# Editing a nanobody against a DUF2007 domain

The surface this nanobody covers takes in a short strand, one face of a helix and the acidic tail beyond it. It belongs to the target, a DUF2007 domain-containing protein from Weeksellaceae. All structures and changes in binding described here are computed, not measured.

Target sequence: MKNPVPVFESESEKEIITVKALLEDAGIAVTDSGADHPKEDNGLASLFVDLPDEARAFKIIDAWLQENESE

Starting nanobody: QVQLVESGGGLVQAGDSLRLSCAASGRIYSNYVLAWFRQAPGKEREFVAAIRWIGSSTYYADSVRGRFTISKDNAKNTVNLRMNSLKSEDTAIYYCAALRRYAGDYIYDEEEYDYWGQGTQVTVSS

Folding the sequences together gives this model.
């Protein structure tokens, strides 16, 4: 990964795993900062993608968030 | 709660540059979008530019693309708008705003923004 940028943060390991899988299923390489070493300050883990994939990643993440917020 | 305060407005001549700053107080979560809107006298408030608080994605109205640059400093809780090649039609009150839910199509829609500053006047004379 040449130019990693963060695209998603969550306190929920389930959300991190789910969003990572969605991005990977779309062919986007993902690095997980919190898989083995969760952030200690506020319990947030982050997902990173390479900069050229950022726009695609946000489209996927926004769609996922929208579906999980509409009830 | 987020409070937004704009600064850097003023009177300039056409062709000049100006830099606006928006200072945020309170917690800005990673999924927030920070944006600039503007309102010219007698017109509806319109979208200018936005930046996601996480990552580096930016968005611009067609009328300002190539002339304006939005940027952020997460450590200082600030968002900036550098305005180059200013025109008289850029004269307006510029507002900083924050959108706290998923961005998607809502980035451009002023009705979806949750927090607003009081605005800073930019006047471009010929």
């Amino acid at each position: 990964m040449k130019n990693p940028v963060p695209v998603f943060e969550s306190e929920s390991e389930k959300e991190i795993i789910t969003v990572k899988a969605l991005l990977e299923d779309a062919g986007i390489a993902v690095t997980d900062s919190g898989a083995d070493h969760p952030k200690e300050d506020n319990g947030l883990a982050s997902l990173f993608v390479d900069l050229p994939d950022e726009a695609r990643a946000f489209k996927i993440i926004d769609a996922w968030l929208q579906e999980n917020e509409s009830e | 709660q987020v409070q937004l305060v704009e600064s850097g407005g003023g009177l300039v001549q056409a062709g000049d540059s100006l830099r606006l700053s928006c200072a945020a107080s309170g917690r800005i979560y990673s999924n927030y979008v920070l944006a600039w809107f503007r309102q010219a006298p007698g017109k509806e408030r319109e979208f200018v530019a936005a930046i996601r608080w996480i990552g580096s994605s930016t968005y611009y109205a067609d009328s300002v693309r190539g002339r304006f640059t939005i940027s952020k400093d997460n450590a200082k809780n600030t968002v900036n708008l550098r305005m180059n090649s200013l025109k008289s039609e850029d004269t307006a009150i510029y507002y900083c705003a924050a959108l706290r839910r998923y961005a998607g199509d809502y980035i451009y829609d002023e009705e979806e923004y949750d927090y607003w500053g009081q605005g800073t006047q930019v006047t471009v004379s010929s």

Numbering runs sequentially along each chain rather than by an antibody scheme. Each round edits the incumbent, the best binder so far, which is carried forward until displaced.

## Round 1: S57→I

Is binding to the target diminished in the S57→I variant?

Prediction: Yes, diminished. In CDR2, S57 lies against target F58 and hydrogen-bonds through its backbone to target E54. With isoleucine, the binder settles into a different pose in which position 57 has no lasting contact.

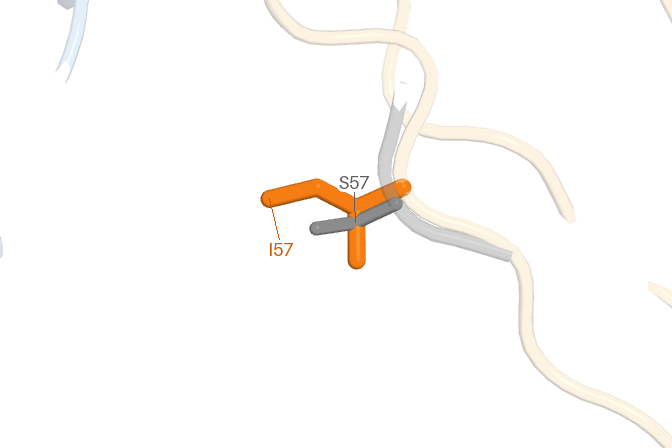
S57→I with the old binder laid onto the new pose, old side chain gray and new orange; target residues, blue in close-ups, are too distant to draw. In every panel, a dashed line is a polar contact in that particular model; some don't hold up in repeat predictions, and the text doesn't count them.

## Round 2: A103→I

In what direction, if any, would A103→I move binding?

Prediction: Downward. In CDR3, A103 only grazes target D62. Isoleucine packs against target Q66, and binder R101 gains a salt bridge to target E69. However, binder S57 loses its backbone bond to target E54 and binder Y102 leaves Q66, losses that seem to outweigh the gains.

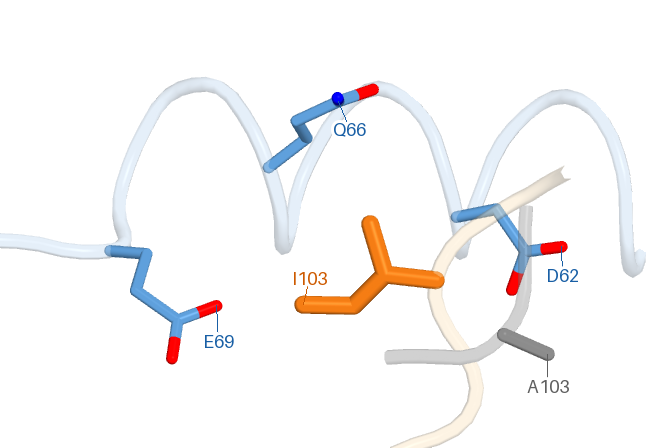
A103→I with target D62, Q66 and E69.

## Round 3: A103→S

Which binds more tightly, the A103→S variant or the incumbent?

Prediction: The incumbent does. Serine merely brushes target D62 and Q66, its hydroxyl adding no hydrogen bond, and binder S57 again loses its backbone bond to target E54.

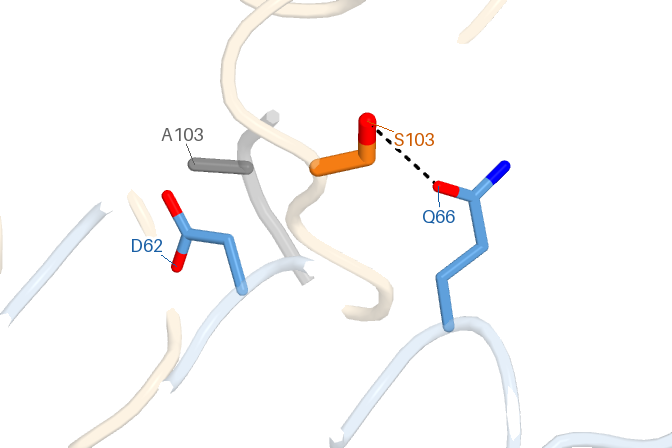
A103→S with target D62 and Q66.

## Round 4: R52→I and Y102→F

Is the nanobody a worse binder after R52→I and Y102→F?

Prediction: Yes, far worse. R52 in CDR2 rests on target F58 and forms a salt bridge with target D62, while Y102 in CDR3 covers target L65, Q66 and E69. The variant cannot be placed reliably. Losing the positive charge is a plausible cause, but neither edit is tested alone.

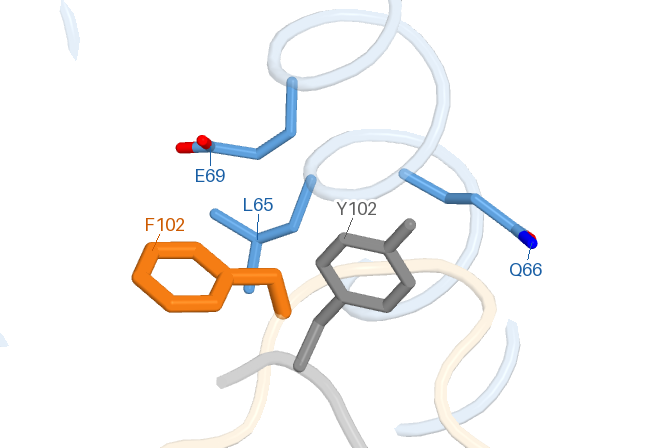
Y102→F laid onto the earlier pose, with target L65, Q66 and E69.

## Round 5: G55→T and Y106→F

Do G55→T and Y106→F diminish binding?

Prediction: Yes, they diminish it. G55 in CDR2 makes a backbone-to-backbone hydrogen bond with target P6, and Y106 in CDR3 grazes target Q66. In the altered pose, threonine only brushes P6 and phenylalanine has no stable partner. The close approach to the strand may suit glycine, though either edit could be responsible.

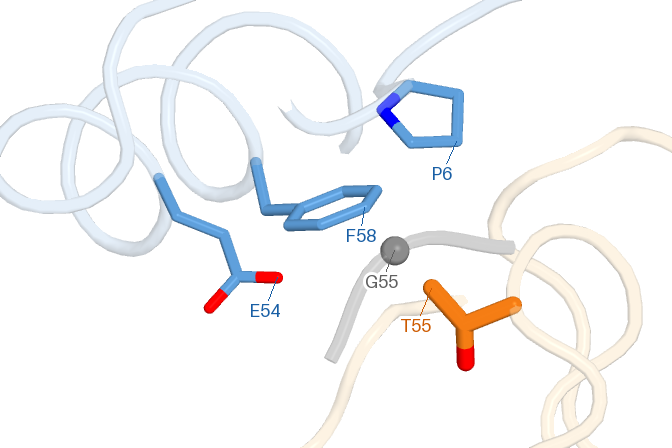
G55→T with target P6, E54 and F58.

## Round 6: S30→N and S56→N

Which way, if any, would S30→N and S56→N move binding?

Prediction: Sharply downward. S30 in CDR1 sits against target E9, and S56 in CDR2 hydrogen-bonds to target E54 through both backbone and side chain. No dependable pose emerges. Asparagine is also polar, but may be too large at either site.

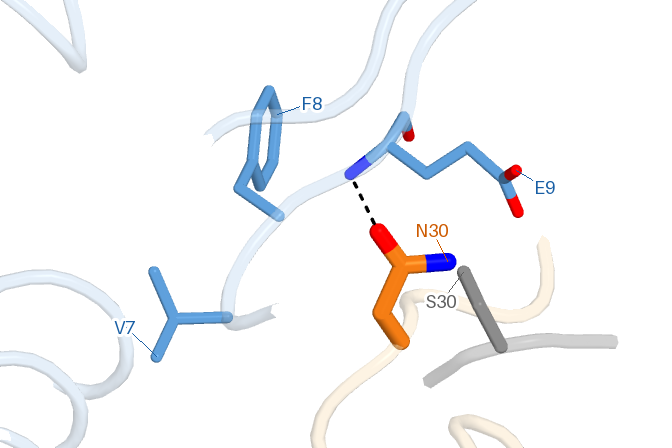
S30→N with target V7, F8 and E9.

## Round 7: S56→Y and G104→H

Does the incumbent or the variant with S56→Y and G104→H bind more tightly?

Prediction: The incumbent, by far. S56 holds target E54, and the backbone of G104 in CDR3 hydrogen-bonds to target D62. With rings at both positions the placement becomes uncertain, perhaps through crowding against the helix.

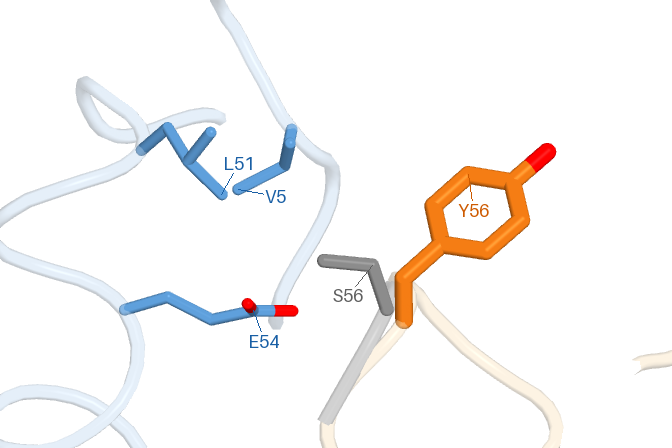
S56→Y laid onto the earlier pose, with target V5, L51 and E54.

## Round 8: G104→Y

Does G104→Y make this a worse binder?

Prediction: Yes, much worse. This edit alone leaves no convincing complex. Glycine has no side chain, which probably lets its backbone reach target D62 where a tyrosine would not fit.

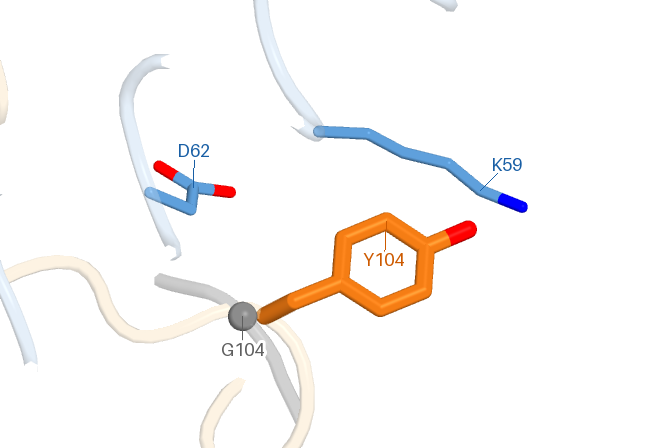
G104→Y laid onto the earlier pose, with target K59 and D62.

## Round 9: I54→M

Is binding diminished in the I54→M variant?

Prediction: Yes, greatly. I54 in CDR2 nestles between the target's strand (P6, V7, F8, E9) and helix (F58). Methionine is also hydrophobic, yet gives no reliable pose, suggesting that isoleucine's compact, branched shape matters.

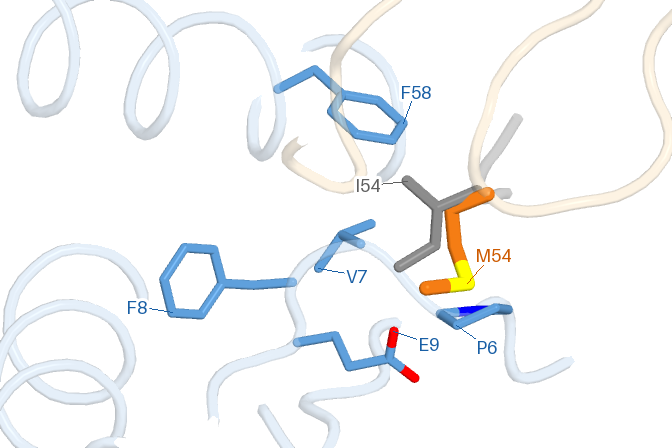
I54→M with target P6, V7, F8, E9 and F58.

## Round 10: S57→K and G104→R

In what direction, if any, would S57→K and G104→R move binding?

Prediction: Steeply downward. The original residues bond through their backbones to target E54 and D62, respectively. Positive charges might seem suited to these acids, but the variant finds no clear position. Bulk at 104 could be enough to explain this.

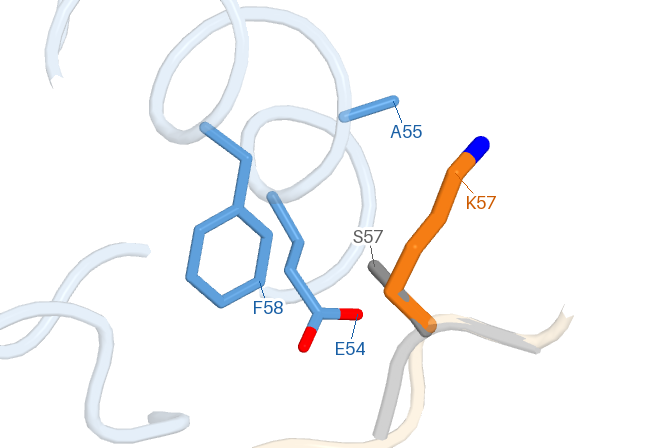
S57→K laid onto the earlier pose, with target E54, A55 and F58.

## Round 11: S30→K

Compare the S30→K variant with the incumbent: which binds more tightly?

Prediction: The incumbent, by a wide margin. Lysine could in principle pair with target E9, which serine touches, but no trustworthy pose results. Space may matter more here than charge.

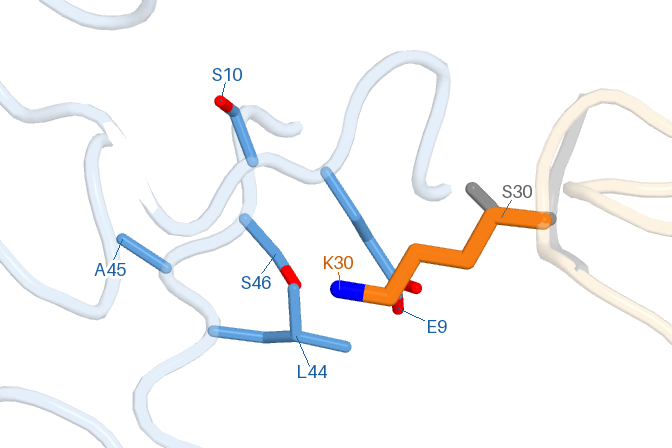
S30→K laid onto the earlier pose, with target E9, S10, L44 and S46.

## Round 12: S30→R

Is the nanobody a worse binder after S30→R?

Prediction: Yes, far worse. Arginine also replaces serine's contact with target E9 and leaves the pose unresolved, supporting the inference that this site prefers a small residue.

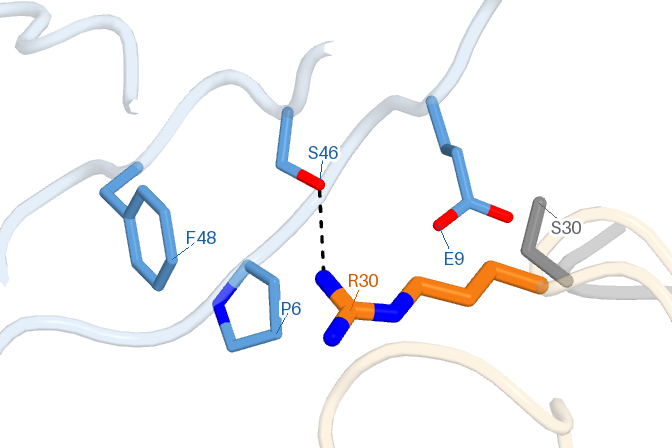
S30→R with target P6, E9, S46 and F48.

## Round 13: G104→A

Does G104→A diminish binding?

Prediction: Yes, it does. The backbone hydrogen bond to target D62 gives way to a glancing touch. Alanine costs less than tyrosine, but even a methyl group appears to hinder the backbone's approach.

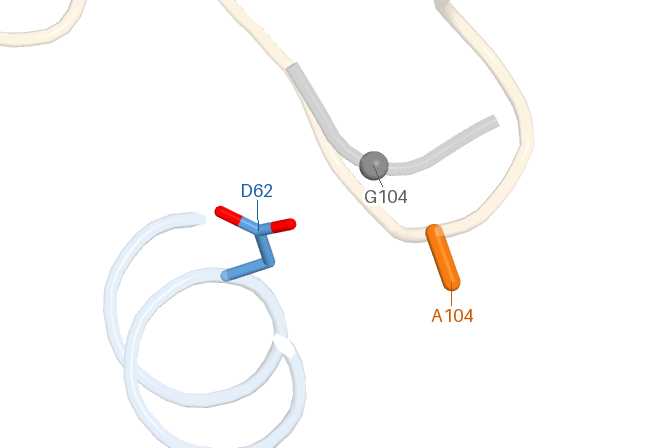
G104→A with target D62.

## Round 14: I54→Y and G55→P

Where, if anywhere, would I54→Y and G55→P move binding?

Prediction: Far downward. I54 and G55 together grip the target strand around P6, and the variant has no credible pose. Tyrosine may overfill the space beside target F58, and proline lacks a backbone NH to donate. Their effects cannot be separated.

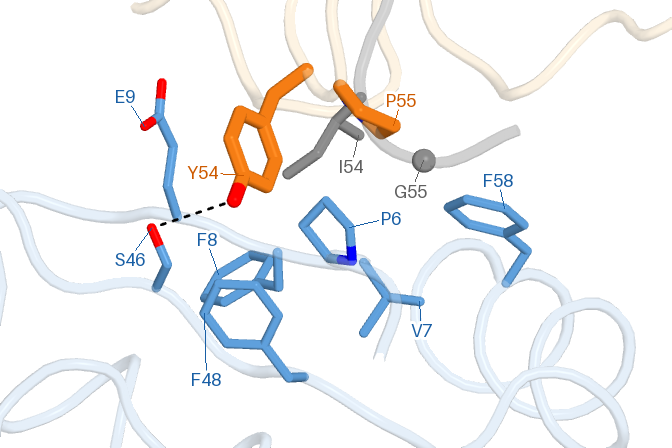
I54→Y and G55→P with target P6, F8, E9 and F58.

## Round 15: Y102→P

Which binds more tightly, the Y102→P variant or the incumbent?

Prediction: The variant, by far. Tyrosine covers target L65, Q66 and E69, whereas proline sits against target D62. Binder N31 now packs on L65, binder A103 packs on Q66, and the backbone of binder R101 hydrogen-bonds to Q66. The binder's S57 and G104 lose their backbone bonds to target E54 and D62.

Removing the large ring and stiffening CDR3 may let these neighbours settle onto the helix. This variant becomes the incumbent.

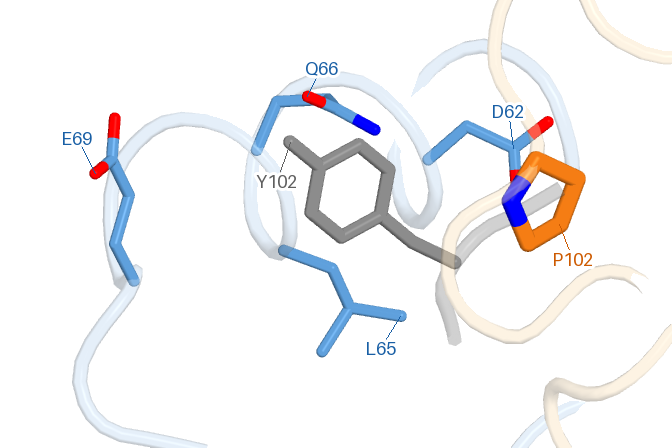
Y102→P with target D62, L65, Q66 and E69.

## Round 16: S57→Y

Does S57→Y leave a worse binder than the incumbent?

Prediction: Yes, much worse. S57 now hydrogen-bonds to target E54 through its side chain and touches target F58. Tyrosine packs on target E54, A55 and F58, but binder G55 loses its bond to target P6 and binder S56 loses its bonds to E54. The ring probably pushes CDR2 out of position.

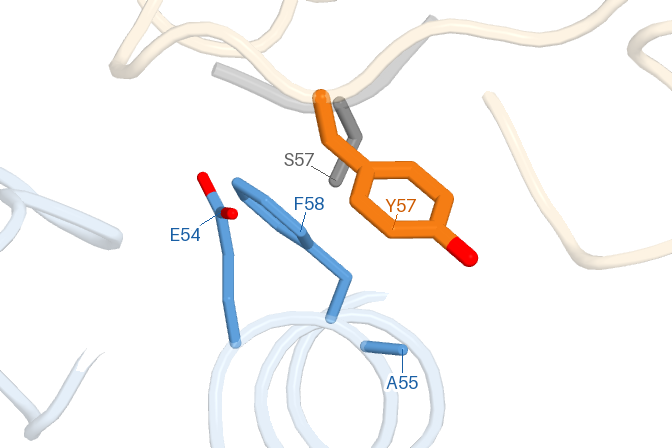
S57→Y with target E54, A55 and F58.

## Round 17: G55→S

Is binding diminished in the G55→S variant?

Prediction: Yes, severely. Glycine bonds to the backbone of target P6, while serine yields no settled pose. Together with the threonine and proline variants, this suggests a need for glycine's small size or backbone freedom.

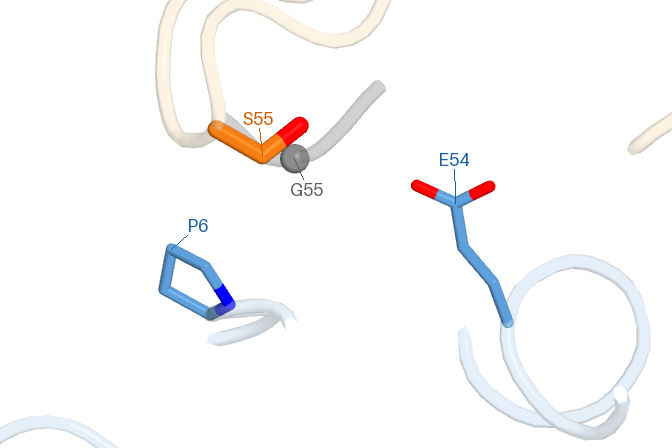
G55→S with target P6 and E54.

## Round 18: S56→T and S57→I

In what direction, if any, would S56→T and S57→I move binding?

Prediction: Upward. Threonine retains a hydroxyl and keeps serine's backbone and side-chain bonds to target E54. Isoleucine gives up the hydrogen bond from position 57 but packs on target E54, A55 and F58, apparently covering the helix without dislodging CDR2. Both edits are carried forward.

S57→I alone fares worse in round 1. The difference could come from binder T56, P102 or both, so neither new edit earns sole credit.

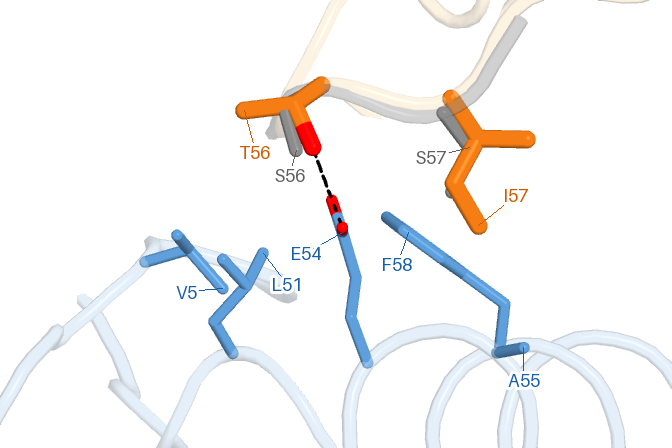
S56→T and S57→I with target V5, L51, E54, A55 and F58.

## Round 19: R101→Q and P102→F

Does the incumbent or the variant with R101→Q and P102→F bind more tightly?

Prediction: The incumbent, by a long way. In CDR3, R101 bonds to target Q66 through its backbone, lies along target E69 and hydrogen-bonds to the backbone of target S70. P102 rests on target D62. The variant cannot be positioned with any certainty; losing arginine's reach and charge, proline's rigidity or both may be why.

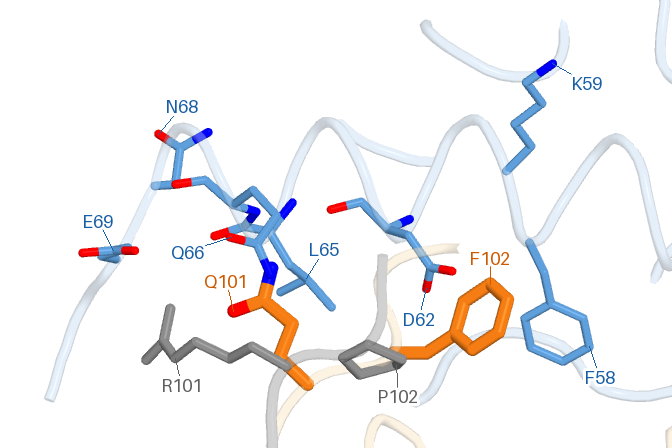
R101→Q and P102→F laid onto the earlier pose, with target D62, L65, Q66 and E69.

## What this target wants from a binder

The best design carries S56→T, S57→I and Y102→P. It has a well-defined modelled interface and is predicted to bind far better than the starting nanobody.

Final nanobody: QVQLVESGGGLVQAGDSLRLSCAASGRIYSNYVLAWFRQAPGKEREFVAAIRWIGTITYYADSVRGRFTISKDNAKNTVNLRMNSLKSEDTAIYYCAALRRPAGDYIYDEEEYDYWGQGTQVTVSS

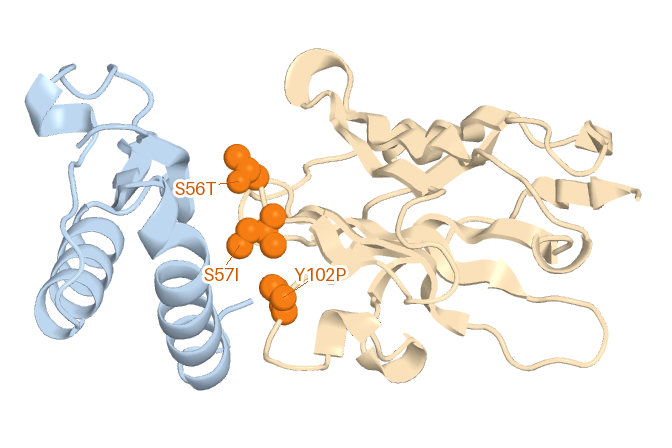
The final complex, target pale blue and binder pale orange, with side chains that differ from the start as orange spheres.

In CDR2, the predictions favor branched, hydrophobic I54 between the target's strand and F58, glycine at 55 against target P6, and a small hydroxyl-bearing residue at 56 for target E54. I57 suits the helix in the company of T56 and P102. R52 supplies a positive partner for target D62.

In CDR3, they favor proline at 102, alanine at 103 and glycine at 104, although the last two are tested only before proline arrives. R101 reaches the target's tail. In CDR1, small S30 fits beside target E9 and N31 covers target L65. Binder R27 and R100 form salt bridges with target E11 and E71, respectively, but are never edited.

The predictions discourage replacing the binder's I54 or glycines 55 and 104, putting tyrosine at 57, or adding a long positive side chain at 30 simply because an acid lies nearby. Extra packing appears to help when it leaves the CDR2 bonds from positions 55 and 56 intact.